A binder for this site has to cover a largely nonpolar helical surface, rich in alanine and valine, while also accommodating the amides and charges scattered through it. Burying the nonpolar parts pays, but burying a polar group without a partner costs. The target is a KfrA N-terminal DNA-binding domain-containing protein from Gammaproteobacteria, and the binder is a nanobody. All structures and binding effects here are inferred by computation, not observed.

Target sequence: MTNERNEDLNSEQFVLERAVTRAVLNGAKPADVAAVNGIKYAACREMIHKYCKYANREVYEKLNIDAANMDNHSPYLEILRENKQLFIGLDECNKTEGQLRRDIAEREKRLANANIALRAERSELDQLQSELRMISVK

Starting nanobody: QVQLQESGGGLVEAGGSLRLSCLGSGLPRSVLHVGWFRQAPGKEREFVASISIRSGFTNYADSVKGRFTISRDNAKNTVYLQMSSLKPEDTAVYYCAGLRRTPGLVWGQGTQVTVSS

Co-folded model of the target and the binder:
């Protein structure tokens, strides 16, 4: 869906959510991360949830994880640490997807321009055919 | 890599003032938030204050509100903690921590603050 957050990958909020999540993945206590960011623990947990849902959909769905179950000793944090290589790989896939979406948009633009040029040539052909019909009398 | 280094600690009498600095080359470009924490002997590390590098928005622990002020000077790659009305219970090793864009939190080495009665 074009309404999803993946189209706003450089937004300040997305960058923050990624930074918060990666800090926890590298062993930082979620409480310390929340404190450094000046946010409540629950908000920090929600940022991690949002980023993981976006970047690690397979992991999120398998674990049926929600923000209410995340705390300092959450099994979710342990699973994220153990699956760090998968998480990093999925993050790289999301970057590749972004590049591919840009490439598709560019090709769609090129196709649209080509269609405009083709219509112009078709119109010219139609005009010439009409002119030829007018003079095809003997 | 961003590395953080604290300075400004020392011995000060109760009621006195002290300014801590947290220096990190490239700090405004690589770090989103900086916080100060402290750890007294035999106690858990506790949050003191934090600041958003971009916006300047600050947050303080209740125990230091009105006495401590966190600020930043992005041109000097430095975050400051101005401490006033110091009490013996403020005695601790003070650490700065930065939430980096990647790869997460970085901690300084710590600077000792001792408040004598």
């Amino acid at each position: 869906m074009t309404n999803e957050r993946n189209e706003d990958l450089n937004s300040e909020q997305f960058v923050l959510e990624r930074a918060v999540t990666r800090a926890v993945l590298n062993g930082a206590k979620p409480a310390d991360v929340a404190a450094v960011n000046g946010i409540k623990y629950a908000a920090c947990r929600e940022m991690i949830h949002k980023y993981c849902k976006y970047a690690n959909r397979e992991v999120y769905e398998k674990l049926n994880i929600d923000a209410a179950n995340m705390d300092n000793h959450s099994p979710y944090l342990e699973i994220l640490r153990e699956n760090k290589q998968l998480f990093i790989g999925l993050d790289e896939c999301n970057k590749t997807e972004g590049q591919l979406r840009r490439d598709i948009a560019e090709r769609e633009k090129r196709l649209a321009n080509a269609n405009i040029a083709l219509r112009a040539e078709r119109s010219e052909l139609d005009q010439l055919q009409s002119e030829l019909r007018m003079i095809s009398v003997k | 890599q961003v590395q953080l280094q604290e300075s400004g600690g020392g011995l000060v009498e109760a009621g006195g003032s002290l300014r801590l600095s947290c220096l990190g080359s490239g700090l405004p470009r690589s770090v989103l938030h900086v916080g100060w924490f402290r750890q007294a002997p035999g106690k858990e590390r506790e949050f003191v204050a934090s600041i958003s590098i971009r916006s300047g928005f600050t947050n303080y622990a209740d125990s230091v509100k009105g006495r401590f002020t966190i600020s930043r000077d992005n041109a000097k790659n430095t975050v400051y903690l101005q401490m006033s009305s110091l009490k013996p219970e403020d005695t601790a090793v003070y650490y700065c921590a930065g939430l980096r864009r990647t790869p997460g939190l970085v901690w300084g080495q710590g600077t000792q603050v001792t408040v004598s009665s």

Numbering is sequential along each chain and follows no antibody scheme. Each step applies several swaps to the parent sequence, the best design up to that point.

Step 1 makes S50D, R100Y, T102I and L105R, under which binding is predicted to be strongly disfavoured. No reliable pose emerges. In the parent sequence, CDR2 residue S50 hydrogen-bonds to the backbone of target A35 and V36, and CDR3 residue L105 rests on target A28 and V33. The other two positions only graze the target. Putting charges against backbone and nonpolar side chains is a plausible cost, and the swaps are dropped.

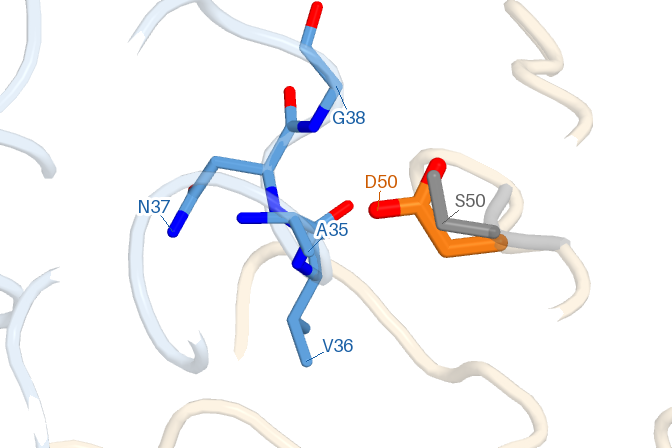
S50D overlaid on the parent pose beside target A35 to G38, with the old side chain gray, the new one orange and target residues blue. Dashes in these pictures mark polar contacts in a single prediction; only those that persist from model to model count as bonds in the text.

Step 2 builds L32I, R101P and L105F into the parent sequence, giving a much weaker predicted binder with no dependable pose. The original L32, in CDR1, lies against target V15 and L16. Isoleucine and phenylalanine keep their positions nonpolar but alter the shape, while proline restricts the CDR3 backbone. Any of these could spoil the fit, and none is kept.

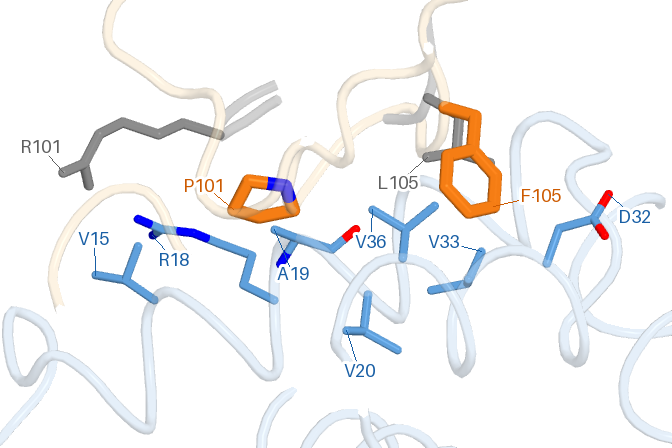
L105F and R101P overlaid on the parent pose, with target V15, A19, V33 and V36.

Step 3, with H33W, R101I and T102W, is flagged for a possible affinity loss. Binder W33 retains the histidine's packing on target V36 and N37 and a hydrogen bond to N37. I101 brushes the helix from target V15 to R22, and W102 packs against R22, which threonine hardly reached. These contacts do not explain the loss. The parent sequence stays.

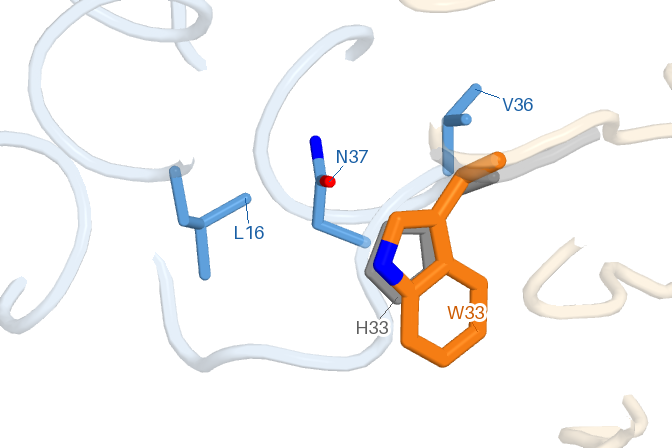
H33W beside target L16, V36 and N37.

Step 4 introduces S50H, R54N and N59H, and the interaction is expected to suffer greatly. The model cannot place the variant reliably. R54N removes the charge behind a salt bridge to target E12, while the histidines put rings where S50 meets the target backbone and N59 meets target G38. Lost attraction and crowding are both candidates, and the set is discarded.

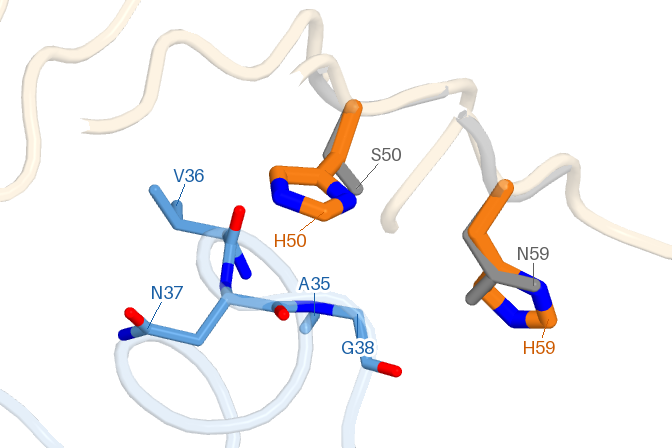
S50H and N59H overlaid on the parent pose, with target A35 to G38.

Step 5 combines N59Q, L99V, R100M and G104I into a far weaker modelled binder, without a trustworthy pose. Binder L99 packs on target A19 and V20, which the shorter valine may struggle to reach. G104 just skims target A23, and isoleucine there adds bulk while limiting the loop's flexibility. The swaps do not carry forward.

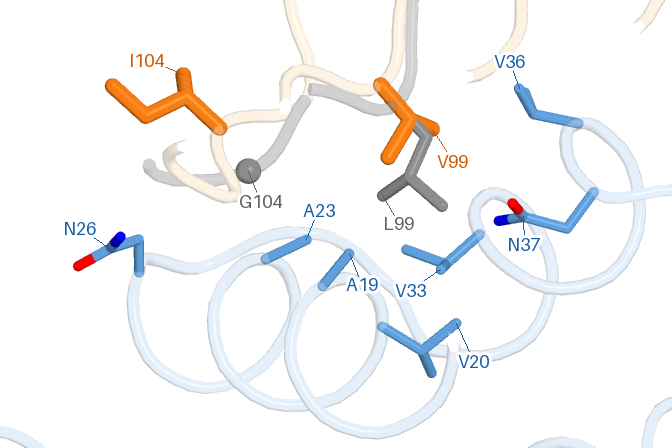
L99V and G104I with target A19, V20, A23 and N26.

Step 6, with L99P, G104F and L105Y, raises a flag for a large predicted affinity loss. No clear pose is found. Both CDR3 leucines that cover nonpolar target surface are replaced, and two adjacent aromatic rings probably need more room than exists near target A23, A28 and V33. The parent sequence is unchanged.

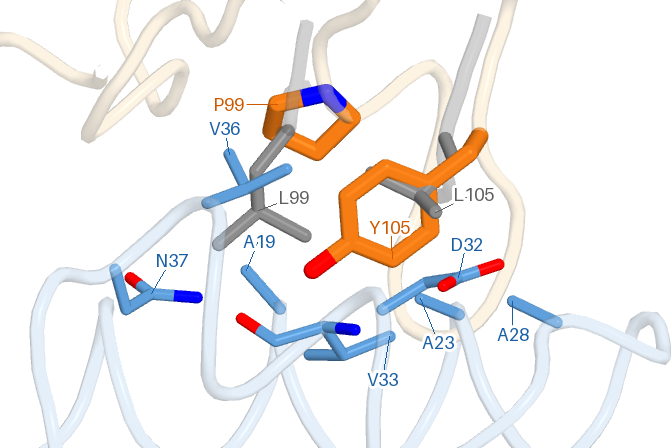
L105Y and L99P overlaid on the parent pose, with target A19, A28, V33 and V36.

Step 7 makes L32V, F57Y, L99N and T102W, under which binding is predicted to be favoured. Where leucine offered only packing, binder N99 hydrogen-bonds to the backbone of target A19 and to target N37, and packs on both. An amide seems to suit this spot because it finds polar partners within the nonpolar face. V32 trades target V15 and L16 for A19, W102 spreads over target R22, N26 and I88, and position 57 still has no steady contact.

Elsewhere, binder H33 shifts its hydrogen bond to the backbone of target N37, F37 loses its packing on target D32, and S50 loses its bond to target A35. Binder R101 gains a backbone bond to target R22 but sits near the like-charged R18. No single swap can take the credit, and all four enter the parent sequence.

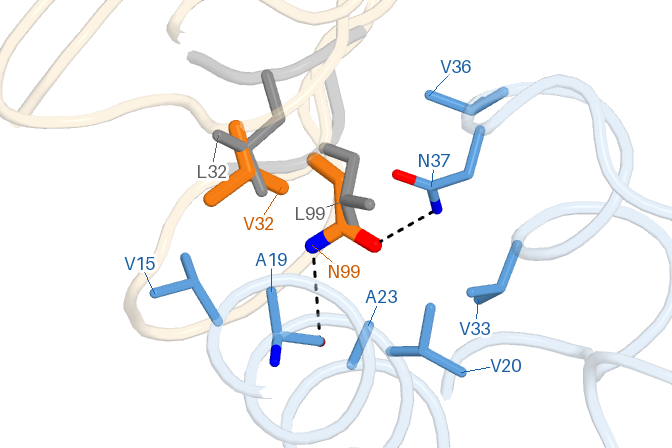
L99N and L32V with target V15, A19, V20 and N37.

Step 8 adds S50F, G98S, R101A and P103G, and the variant is computed to bind much more weakly, with no settled pose. Phenylalanine is a large replacement for a serine lying beside target V36 to G38. Glycine may loosen the loop at P103, whose backbone bonds to target N26. Any relief from removing the charge near target R18 is evidently not enough, and the swaps are dropped.

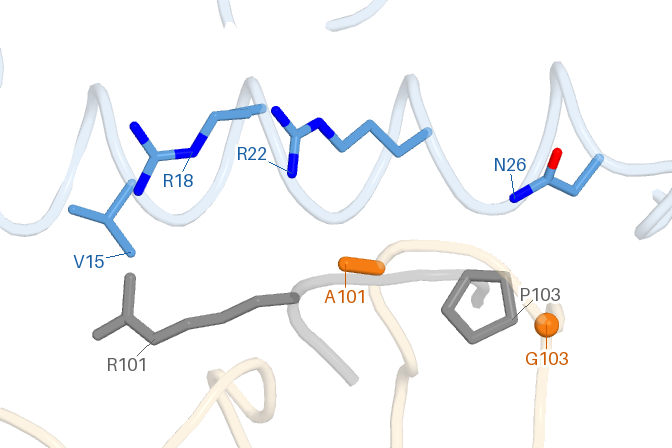
R101A and P103G with target V15, R18, R22 and N26.

Step 9, with N59W, A97G, R101S and G104P, is flagged for a steep drop in predicted affinity. Its placement is unresolved. Binder N59 now hydrogen-bonds to the backbone of target G38, an arrangement the bulky tryptophan is unlikely to reproduce. A second proline directly after P103 could also distort CDR3. The parent sequence stands.

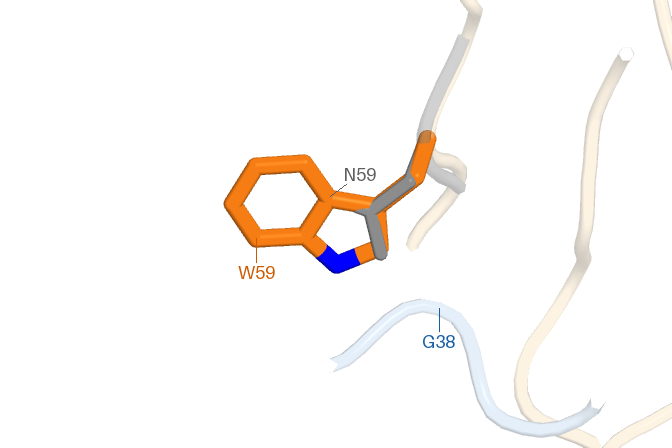
N59W overlaid on the parent pose beside target G38.

Step 10 makes S52H, R101K and G104A, and binding is expected to be heavily disfavoured. Lysine keeps a positive charge near target R18, and the other swaps enlarge residues that lightly touch target E12 and A23. With no reliable pose, the size of the loss is hard to explain, though the loop may need glycine's freedom at 104. None is retained.

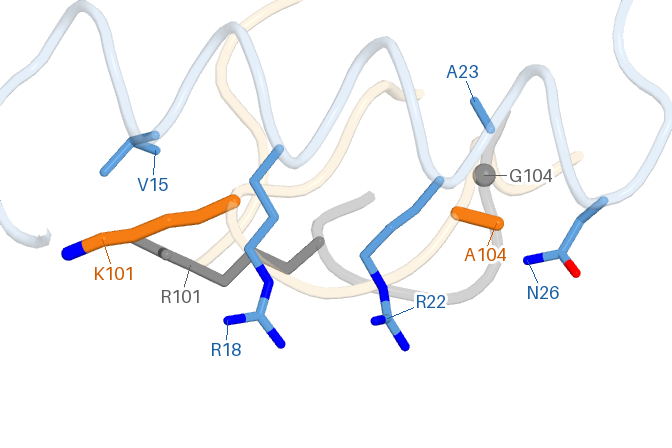
R101K and G104A with target R18, R22, A23 and N26.

Step 11 builds in S50T, R54L, R101S and W102F, yielding a far weaker predicted binder that lacks a convincing pose. Phenylalanine offers less surface than W102 presents to target R22, N26 and I88. Leucine removes the positive charge beside target E12, and threonine adds a branch near target V36. These effects cannot be separated, and the set is rejected.

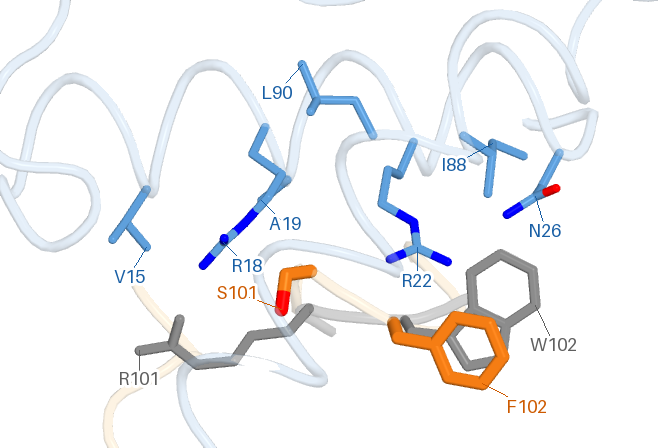
R101S and W102F with target R18, R22, N26 and I88.

Step 12, with R100Q, R101I and P103K, is flagged for a possible affinity gain. Binder I101 packs on target V15 and removes the positive charge beside target R18, which plausibly suits both neighbours. Q100 grazes target A19 as arginine did, while K103 gives up the backbone bond to target N26. Binder S50 gains packing and a backbone bond at target V36, and W102 reaches target R18, although L105 loses target A23, D32 and V33.

All three swaps join the parent sequence. R101I and T102W both appeared in the unsuccessful step 3, so their value may depend on context, or H33W may have masked it.

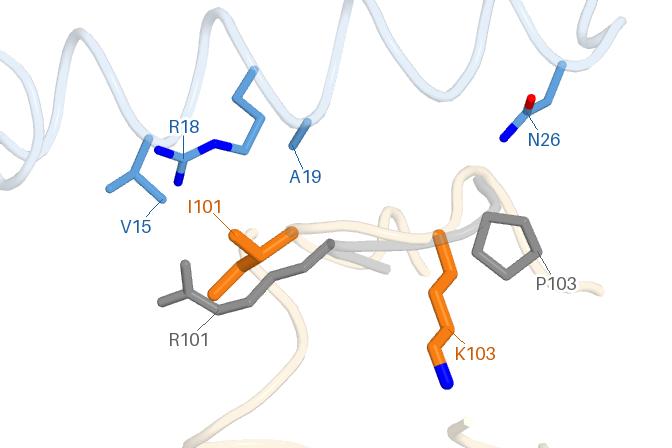
R101I and P103K with target V15, R18, A19 and N26.

Step 13 introduces G35R, S50V, N99Q and L105A, under which the modelled interaction is sharply disfavoured and no firm pose remains. Arginine adds bulk and charge beside target V36, and valine removes the hydroxyl at 50. Glutamine may overshoot the partners of N99, while alanine covers less of target A28 and V36 than leucine. The swaps are discarded.

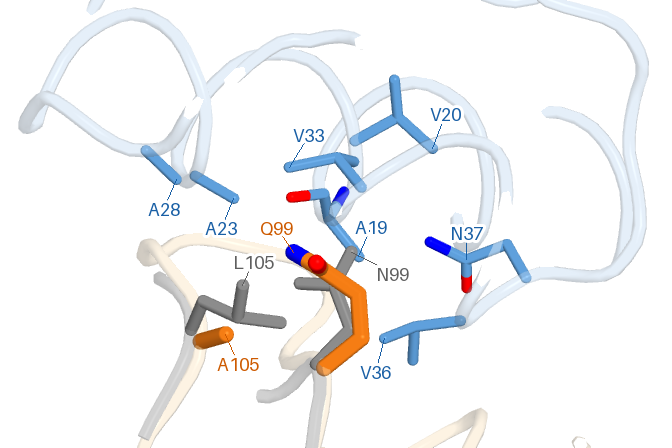
N99Q and L105A overlaid on the parent pose, with target A19, A28, V36 and N37.

Step 14 combines H33N, S50T, R54S and G104T, and the result is predicted to bind far more weakly. Binder T50 keeps the backbone bond to target V36 but loses serine's packing there and its bond to target A35. Binder W102 also loses contact with target D91. Yet N33 and T104 gain bonds to the backbone of target V36 and A23 respectively, so the contacts explain little of the decline. The parent sequence is kept.

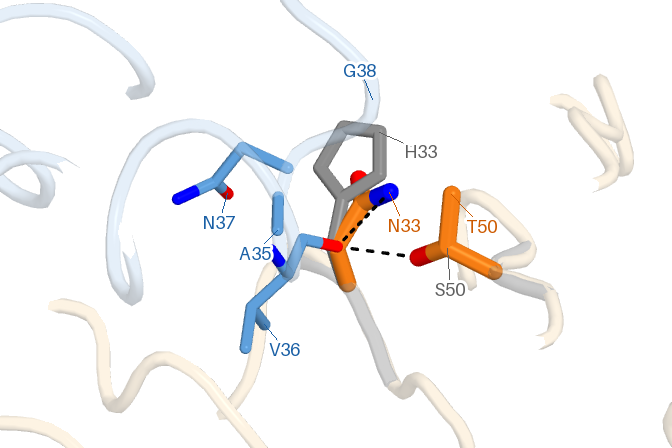
H33N and S50T with target A35 to G38, the old binder overlaid on the new pose.

Step 15, with I53V, R54E and T58A, is flagged for a likely affinity loss. Binder positions 53 and 58 have no steady target contact before or after. Position 54 still only brushes target E12, but now carries the same charge, so repulsion may contribute. Framework residue W107 also loses its packing on target D32. The swaps are not adopted.

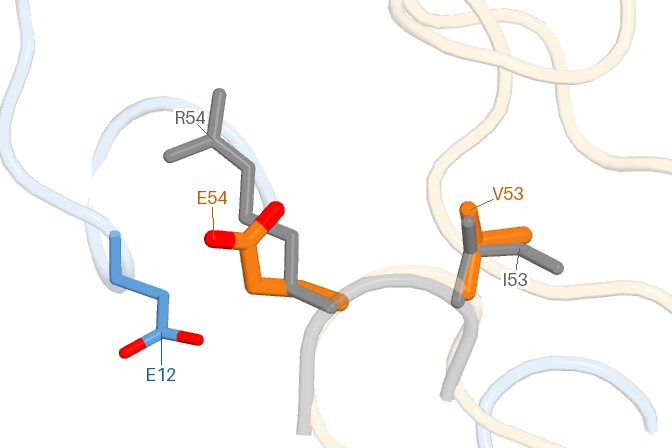
R54E and I53V with target E12.

The best design overall comes from step 12 and carries L32V, F57Y, L99N, R100Q, R101I, T102W and P103K. It is predicted to bind far better than the start, with moderate confidence in the modelled interface.

Final nanobody: QVQLQESGGGLVEAGGSLRLSCLGSGLPRSVVHVGWFRQAPGKEREFVASISIRSGYTNYADSVKGRFTISRDNAKNTVYLQMSSLKPEDTAVYYCAGNQIWKGLVWGQGTQVTVSS

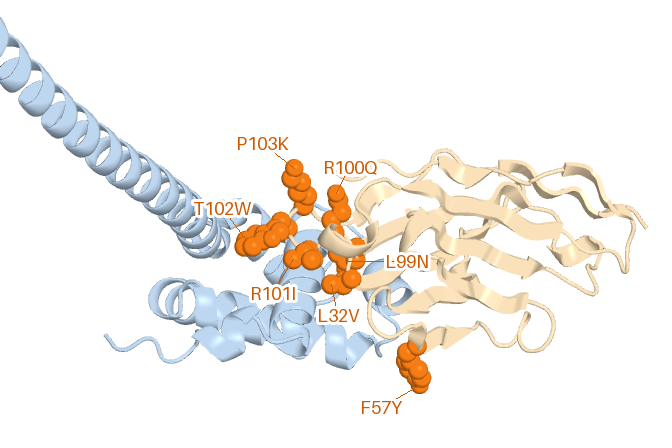
The whole final complex, with the target pale blue, the binder pale orange and side chains that differ from the start as orange spheres.

For this target, the predictions favour a CDR3 that mixes packing with well-placed polar groups. That means a short amide at 99 linking target A19 and N37, a nonpolar side chain at 101 against target V15, and tryptophan at 102 across target R18, R22, D91 and K95. Binder V32 covers target A19, and L105 covers target A28 and V36.

Along target D32 to G38, the favoured designs keep binder H33 for packing, the small hydroxyl of S50 for backbone bonds, and N59 against G38. The framework supplies aromatic packing through F37, F47 and W107, and a salt bridge from R45 to target D32.

The predictions argue against like charges beside target R18 or E12, larger residues at binder positions 50, 59 and 104, and replacing L105 or R54. Every variant that changes one of those five positions is predicted to be worse, but each also carries other swaps, so these are patterns rather than isolated effects.